The target is D-dopachrome decarboxylase from octopus. The site is mostly loop, with a few helical residues, and the design is a 78-residue minibinder with three helices.

Target sequence: MPICLLRTSLPRTGIPKAFEKHLSHKIAELLGKPIEKMSVIVHSDLAFCRAGSYDPAAFLEIRAIDVITASTTPKYTQVMVDYLSHNLSLPKERVYLQYVPLDKTHVGSGAP

Starting binder: DAFLNAPTVGLRYWLAFIPYRALILEAAEQGEGPDRLEREFERALGRAERQDPSERSRKYRRFYRKLFQGLAAEIRAN

This is the structural model for those sequences.
């Protein structure tokens, strides 16, 4: 049950059409998780100050069970920074990742 | 005053870049190579340099030049 939140100061008009869907597929492939268990939310047009600057920036938070460890996240960051930098046309230093490991017993779904 | 409402340097370059990204991709779909739009983009960067030669602006010009060159290279490879 990965839950992913992209927060950015970019205007919505500059975010690729259906980016939530494309981002879902990218993260599912990255984590080795089934696409049907992905949730992706994109919050655009945010008041966002990073490193003392209001220049455009993006922050991606990835919440997932089992796959977030000290040995896995460096690679995830390398892949996702490149991906977001390219697709959002942002310098890599304006793209930030955060990982939240989830406990399976603390996650629930309405699906059978 | 107007200064507090002006777009930031990063936002100005991003807003300027997005139309060029759309144009070069659309031209490629029509079979046009990237050379004309690369020249137009370099002229736009030259104008931006004359308007703002600051180090921060130069870093954004370098980034968007490299990004546009990457798009052009992808088009040439197809």
């Amino acid at each position: 049950m990965p839950i992913c939140l992209l927060r950015t100061s970019l205007p919505r008009t500059g975010i690729p059409k259906a980016f939530e869907k494309h981002l879902s597929h990218k993260i599912a492939e990255l984590l080795g998780k089934p696409i049907e268990k992905m949730s992706v939310i994109v919050h655009s047009d945010l008041a966002f100050c990073r490193a003392g600057s209001y220049d455009p920036a993006a922050f991606l938070e990835i919440r997932a069970i089992d796959v977030i460890t000290a040995s896995t996240t460096p690679k995830y960051t390398q892949v996702m920074v490149d991906y977001l930098s390219h697709n959002l046309s942002l310098p890599k230093e304006r793209v930030y990742l955060q990982y939240v490991p989830l406990d399976k017993t603390h996650v629930g779904s309405g699906a059978p | 005053d107007a200064f507090l409402n002006a777009p930031t340097v990063g936002l100005r370059y991003w807003l300027a870049f997005i139309p060029y990204r759309a144009l070069i991709l659309e031209a490629a779909e029509q079979g046009e190579g990237p050379d004309r739009l690369e020249r137009e983009f370099e002229r736009a960067l030259g104008r931006a340099e004359r308007q703002d030669p600051s180090e921060r602006s130069r870093k954004y010009r370098r980034f968007y030049r490299k990004l546009f060159q990457g798009l052009a290279a992808e088009i040439r490879a197809n």

All structures and binding outcomes here are computed predictions, and none has been measured.

At the start, binder residues Thr8, Gly10, Leu11, Arg56 and Tyr60 gather around the target's Ser53–Pro56 loop. Binder Trp14, Phe17, Phe63, Tyr64 and Leu67 meet the area around target Ser89. Each mutant is built from, and compared with, the best design so far.

## Positions 18 and 67

How does Ile18Gln/Leu67Ala alter recognition of the target? Predicted recognition improves, and both mutations are kept. In helix 1, position 18 only grazes target Ser89 before and after, while in helix 3 alanine gives up leucine's packing against that serine. That packing appears dispensable, but the contacts do not explain the gain, and neither mutation can be credited alone.

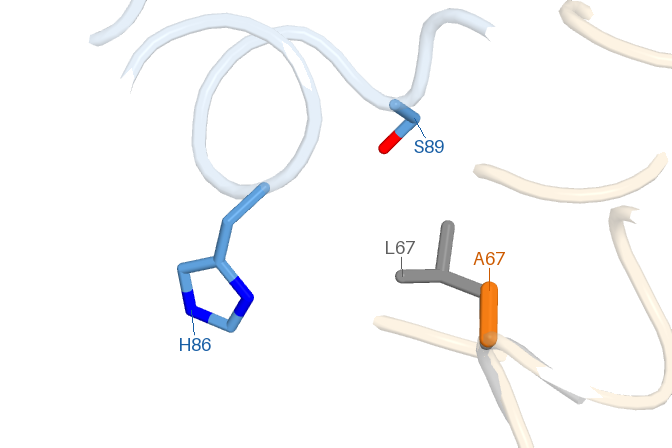
Leu67Ala is shown near target His86 and Ser89, with the old side chain gray, the new one orange and target residues blue. The close-ups each come from a single predicted structure, whose polar contacts are dashed; the text follows the consensus of the predictions, so the two can differ.

## Positions 10 and 11

Does binding rise after Gly10Asn/Leu11Met? No, it is predicted to fall. In helix 1, Asn10 lies against target Asp55 and Pro56 but lacks glycine's backbone hydrogen bond to Asp55. Met11 keeps target Pro56 and adds Pro11. Elsewhere, binder Arg56 loses its hydrogen bond to target Ser53, and binder Tyr60 its packing against target Asp55, suggesting a disturbed fit around this loop.

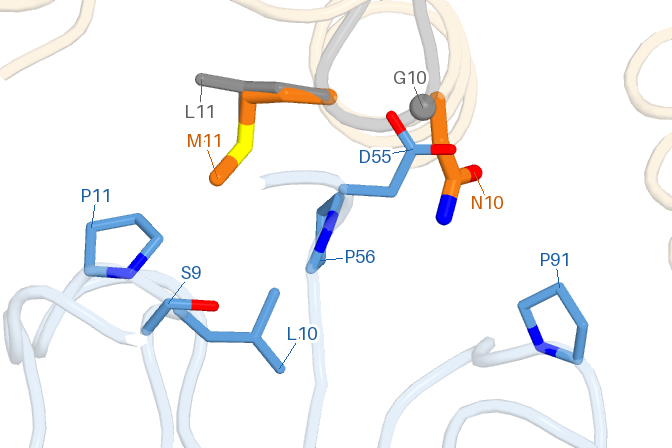
Gly10Asn/Leu11Met is shown with target Pro11, Asp55, Pro56 and their neighbours.

## Position 63

What does Phe63Met do to binding? It weakens predicted binding. The phenylalanine on helix 3 covers target Ser89, Leu90 and Pro91, whereas methionine reaches only Pro91. A flexible chain may suit this patch less well than a flat ring.

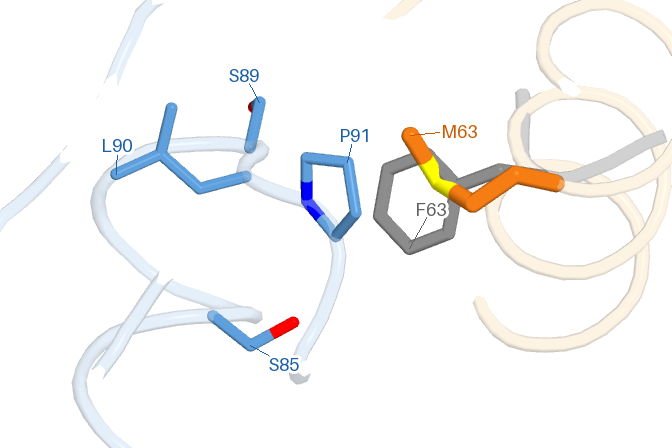
Phe63Met is shown with target Ser85, Ser89, Leu90 and Pro91.

## Positions 8 and 64

Is Thr8Val/Tyr64Asn a stronger binder, a weaker one or no different? It is predicted to be far weaker, and cannot be placed reliably on the target. Valine lacks the hydroxyl of the loop residue Thr8, which hydrogen-bonds to target Asp55. Asparagine is much shorter than Tyr64, which bonds from helix 3 to the backbone of target Ser89. Either loss could matter.

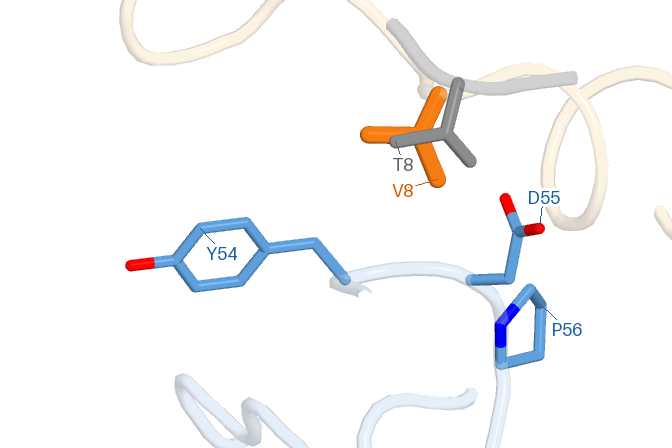
Thr8Val is shown with target Tyr54, Asp55 and Pro56.

## Positions 59 and 63

Does Lys59Asn/Phe63Val make a weaker binder? No, it is predicted to be about equivalent, and is not kept. Position 59 in helix 3 holds no lasting contact either way. Val63, like methionine, touches only target Pro91, so lost coverage alone cannot explain the methionine result. Valine's compact shape may be tolerated, or Asn59 may offset a cost.

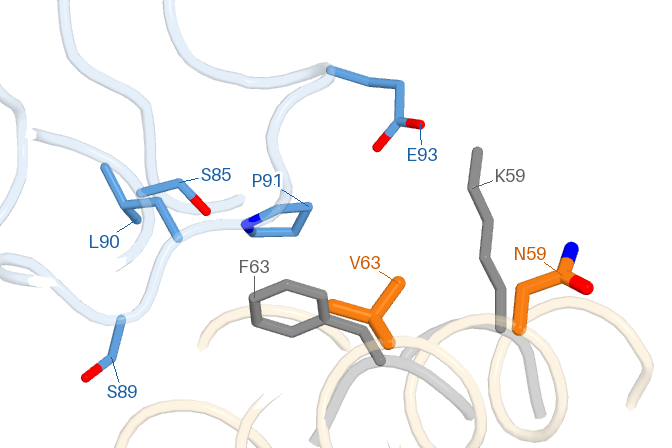
Lys59Asn/Phe63Val is shown with target Ser89, Leu90, Pro91 and Glu93.

## Position 63 again

How does Phe63Arg alter recognition? Predicted recognition worsens greatly, and no dependable bound arrangement emerges. A long, charged side chain is probably costly to bury where the ring covers target Ser89, Leu90 and Pro91.

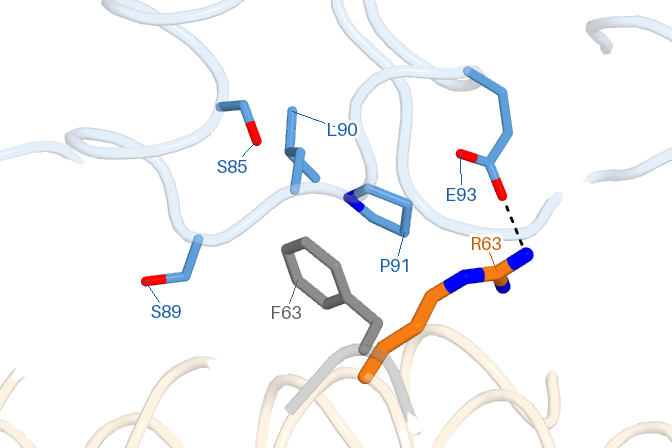
Phe63Arg is shown with target Ser89, Leu90, Pro91 and Glu93.

## Position 56

Does binding rise after Arg56Lys? Yes, predicted binding rises, and the mutation is carried forward. This helix 3 residue keeps its salt bridge with target Asp55 but drops the hydrogen bond to target Ser53. That bond seems unnecessary, though the contacts do not show why lysine does better.

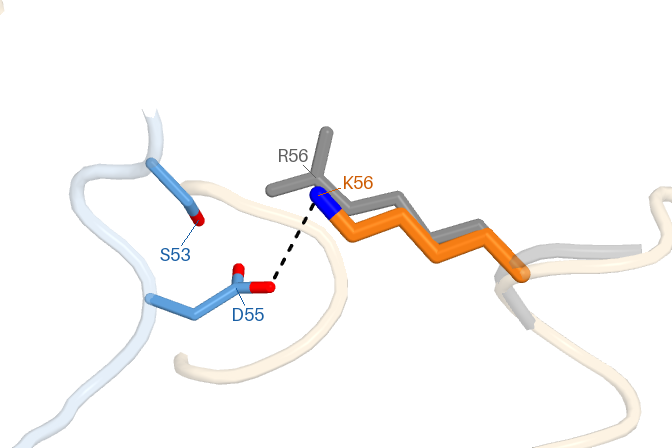
Arg56Lys is shown with target Ser53 and Asp55.

## Positions 14 and 64

What does Trp14Leu/Tyr64Asn do to binding? It greatly weakens predicted binding, leaving the binder's placement uncertain. Trp14 in helix 1 spans target Leu10, Pro11, Gly14 and Ser89 and hydrogen-bonds to the backbone of target Leu88. Leucine's side chain offers neither that breadth nor a donor. However, Tyr64Asn again removes the tyrosine against target Ser89, so tryptophan's share is unknown.

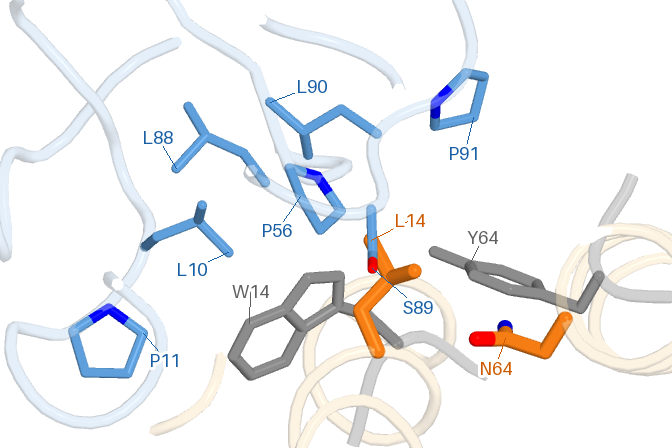
Trp14Leu/Tyr64Asn is shown with target Leu10, Pro11, Leu88, Ser89 and their neighbours.

## Positions 17 and 63

Is Phe17Lys/Phe63Val stronger, weaker or unchanged? It is predicted to be far weaker, with no trustworthy model of the complex. Both original rings rest on target Ser89. Since Val63 is tolerated alongside Asn59, suspicion falls on the new charge at position 17 in helix 1, or on losing both rings together.

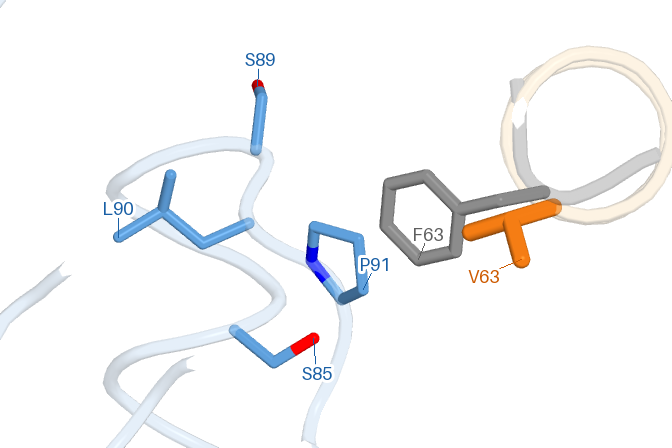
Phe63Val is laid onto the earlier design's pose, near target Ser89, Leu90 and Pro91.

## Position 64

Does Tyr64Ile make a weaker binder? Yes, the prediction is weaker. Isoleucine loses both the packing against target Ser89 and the hydrogen bond to its backbone, probably for lack of reach and a hydroxyl. Binder Gln18 gains a hydrogen bond to that serine, apparently without making up the loss.

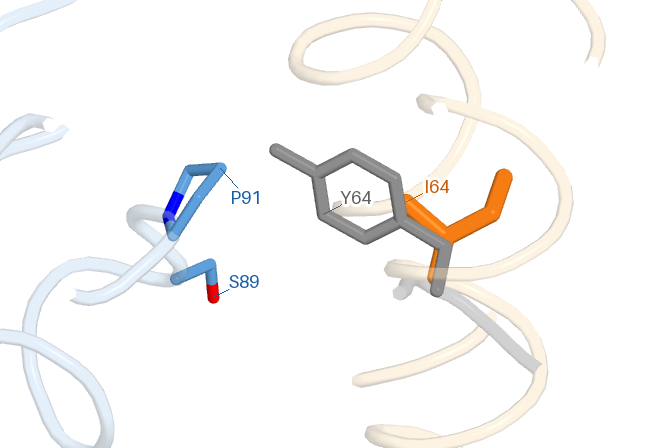
Tyr64Ile is shown with target Ser89 and Pro91.

## Positions 63 and 64

How does Phe63Gln/Tyr64Phe alter recognition? Predicted recognition worsens sharply, and the binder finds no convincing position. Glutamine replaces the ring facing target Leu90 and Pro91 with a polar amide, while Phe64 lacks the hydroxyl to bond with target Ser89. Both may contribute.

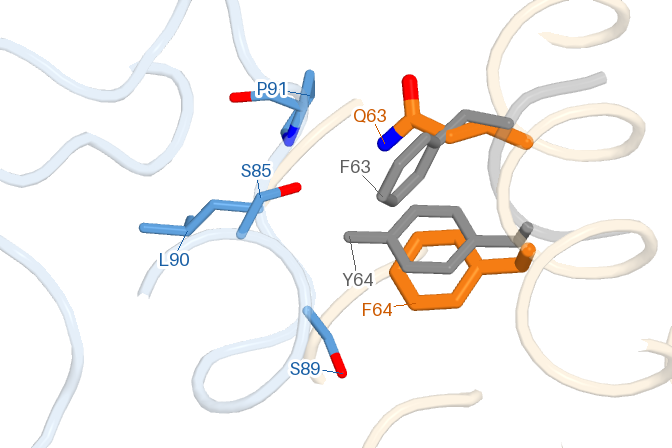
Phe63Gln/Tyr64Phe is shown with target Ser85, Ser89, Leu90 and Pro91.

## Position 9

Does binding rise after Val9His? No, it is predicted to fall. Either residue, near the start of helix 1, merely brushes target Asp55, so the contacts leave the decline unexplained.

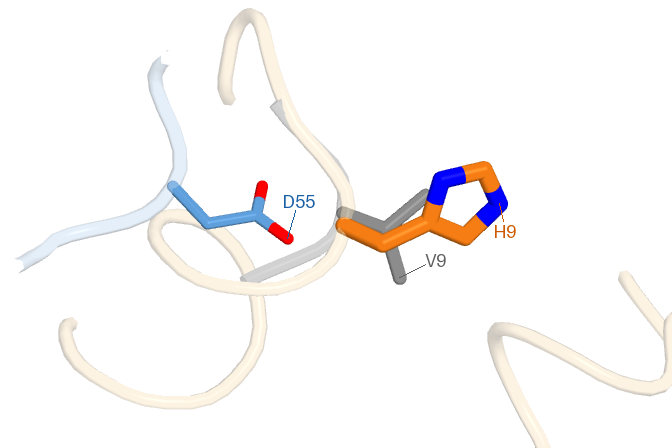
Val9His is shown with target Asp55.

## Positions 11 and 56

What does Leu11Phe/Lys56Tyr do to binding? Predicted binding holds steady, and the pair is not kept. Phe11 retains target Pro56 and also reaches Pro11. Tyr56 trades the salt bridge for hydrogen bonds to target Ser53 and Asp55, plus packing on the latter. Both mutations may be neutral, or their effects may cancel.

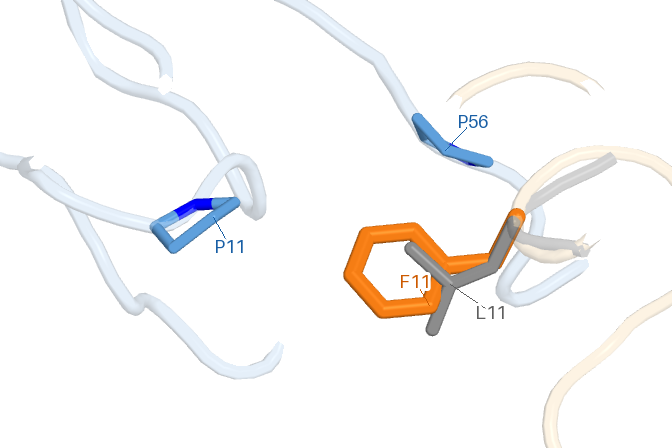
Leu11Phe is shown with target Pro11 and Pro56.

## Positions 17 and 63 again

Is Phe17Leu/Phe63Met stronger, weaker or unchanged? It is predicted to be far weaker, with no reliable docked structure. Phe63Met alone costs less in an earlier design, which suggests that the Phe17 ring against target Ser89 supplies something that leucine, although also hydrophobic, does not.

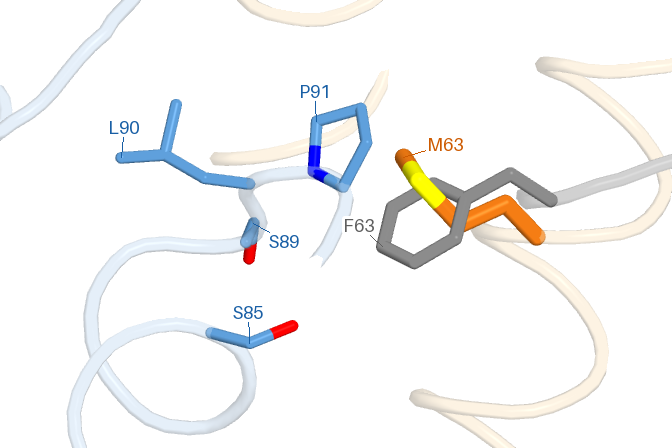
Phe63Met is shown with target Ser85, Ser89, Leu90 and Pro91.

## Positions 48 and 59

Does Ala48Leu/Lys59Arg make a weaker binder? No, it is predicted to be stronger, and both mutations are kept. Position 48 in helix 2 has no stable target contact before or after. Lys59 skims target Glu93, while Arg59 has no regular partner. An effect on the binder's own fold is possible, but the contacts offer no explanation.

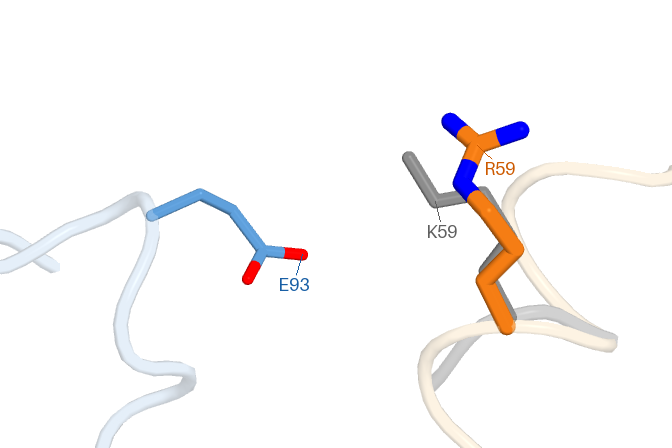
Lys59Arg is shown with target Glu93.

## Positions 5 and 55

How does Asn5Arg/Glu55Pro alter recognition? Predicted recognition is essentially unchanged, and the pair is set aside. Binder positions 5, in the opening loop, and 55, in helix 3, do not engage the target consistently in either form, which may explain the tolerance.

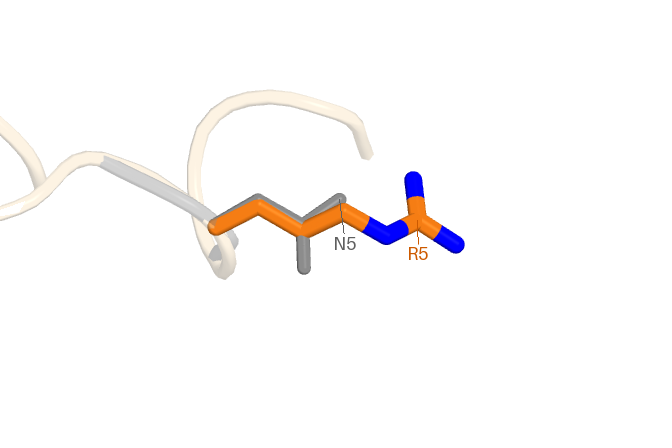
Asn5Arg is shown with no target residue close enough to draw.

## Positions 48 and 63

Does binding rise after Leu48Ala/Phe63His? No, predicted binding falls. The smaller, more polar histidine ring keeps target Pro91 but loses Ser89 and Leu90. Restoring Ala48 changes no target contact, yet it undoes part of an earlier favorable pair, so histidine cannot take all the blame with certainty.

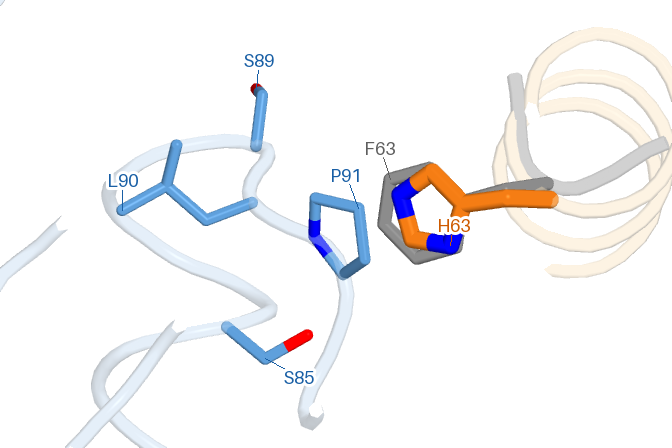
Phe63His is shown with target Ser85, Ser89, Leu90 and Pro91.

## Positions 30 and 49

What does Gln30Arg/Glu49Ala do to binding? Nothing notable is predicted, and neither mutation is kept. These changes in helices 1 and 2 shift the binder's charge in the positive direction, but neither position has a lasting target contact before or after.

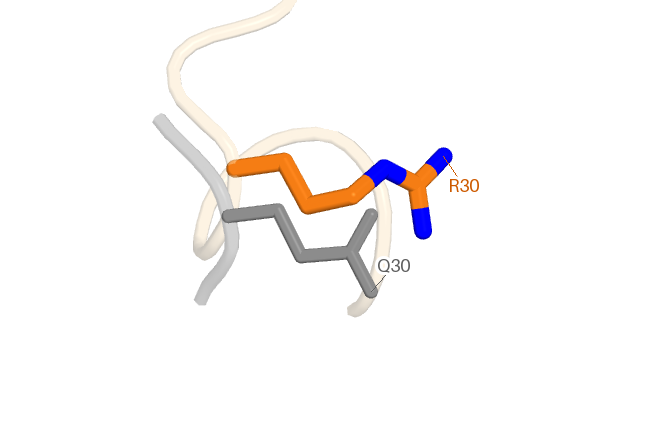
Gln30Arg is shown with no target residue within drawing range.

## Positions 1 and 24

Is Asp1Glu/Ile24Ala stronger, weaker or unchanged? It is predicted to be about unchanged, and is not adopted. The first mutation preserves a negative charge at the binder's tip and the second trims a helix 1 side chain, without making or breaking a persistent target contact.

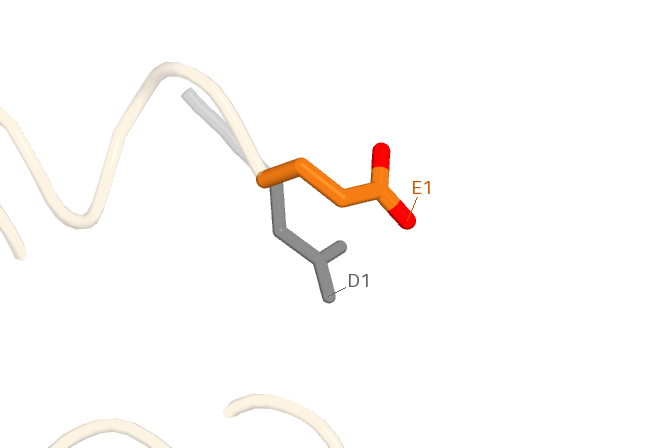
Asp1Glu is shown with no target residue near enough to include.

## What this target wants

The best design overall carries Ile18Gln/Ala48Leu/Arg56Lys/Lys59Arg/Leu67Ala. It is predicted to bind far better than the start, with moderate confidence in the modelled interface.

Final binder: DAFLNAPTVGLRYWLAFQPYRALILEAAEQGEGPDRLEREFERALGRLERQDPSEKSRRYRRFYRKAFQGLAAEIRAN

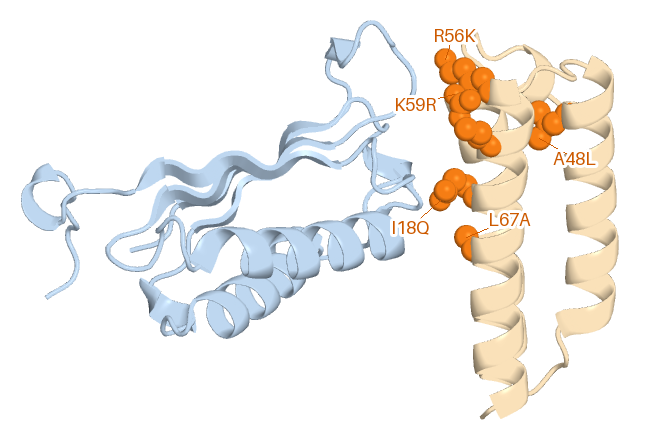
The whole final complex is shown with the target pale blue, the binder pale orange and side chains that differ from the start as orange spheres.

Around target Asp55, the predictions favor hydrogen-bond partners: binder Thr8, the Gly10 backbone and Tyr60, although Tyr60 is never mutated. Binder position 56 prefers lysine to arginine, and a hydrophobic residue at 11 covers target Pro56. Binder Tyr56 with Phe11 is an equivalent alternative.

Around target Ser89 to Pro91, they favor aromatic side chains on the binder: Phe17 and Phe63 for packing, and Trp14 and Tyr64 for packing plus hydrogen bonds to the target backbone. Single mutations support this at 63 and 64, whereas the evidence for 14 and 17 comes from pairs. Binder Gln18 with Ala67, and Leu48 with Arg59, are favored despite making little direct contact.

The predictions argue against methionine or charged and polar replacements at binder position 63, shorter side chains at 64, histidine at 9, and Asn10 combined with Met11. Removing the rings at 17 and 63 together is among the costliest changes predicted.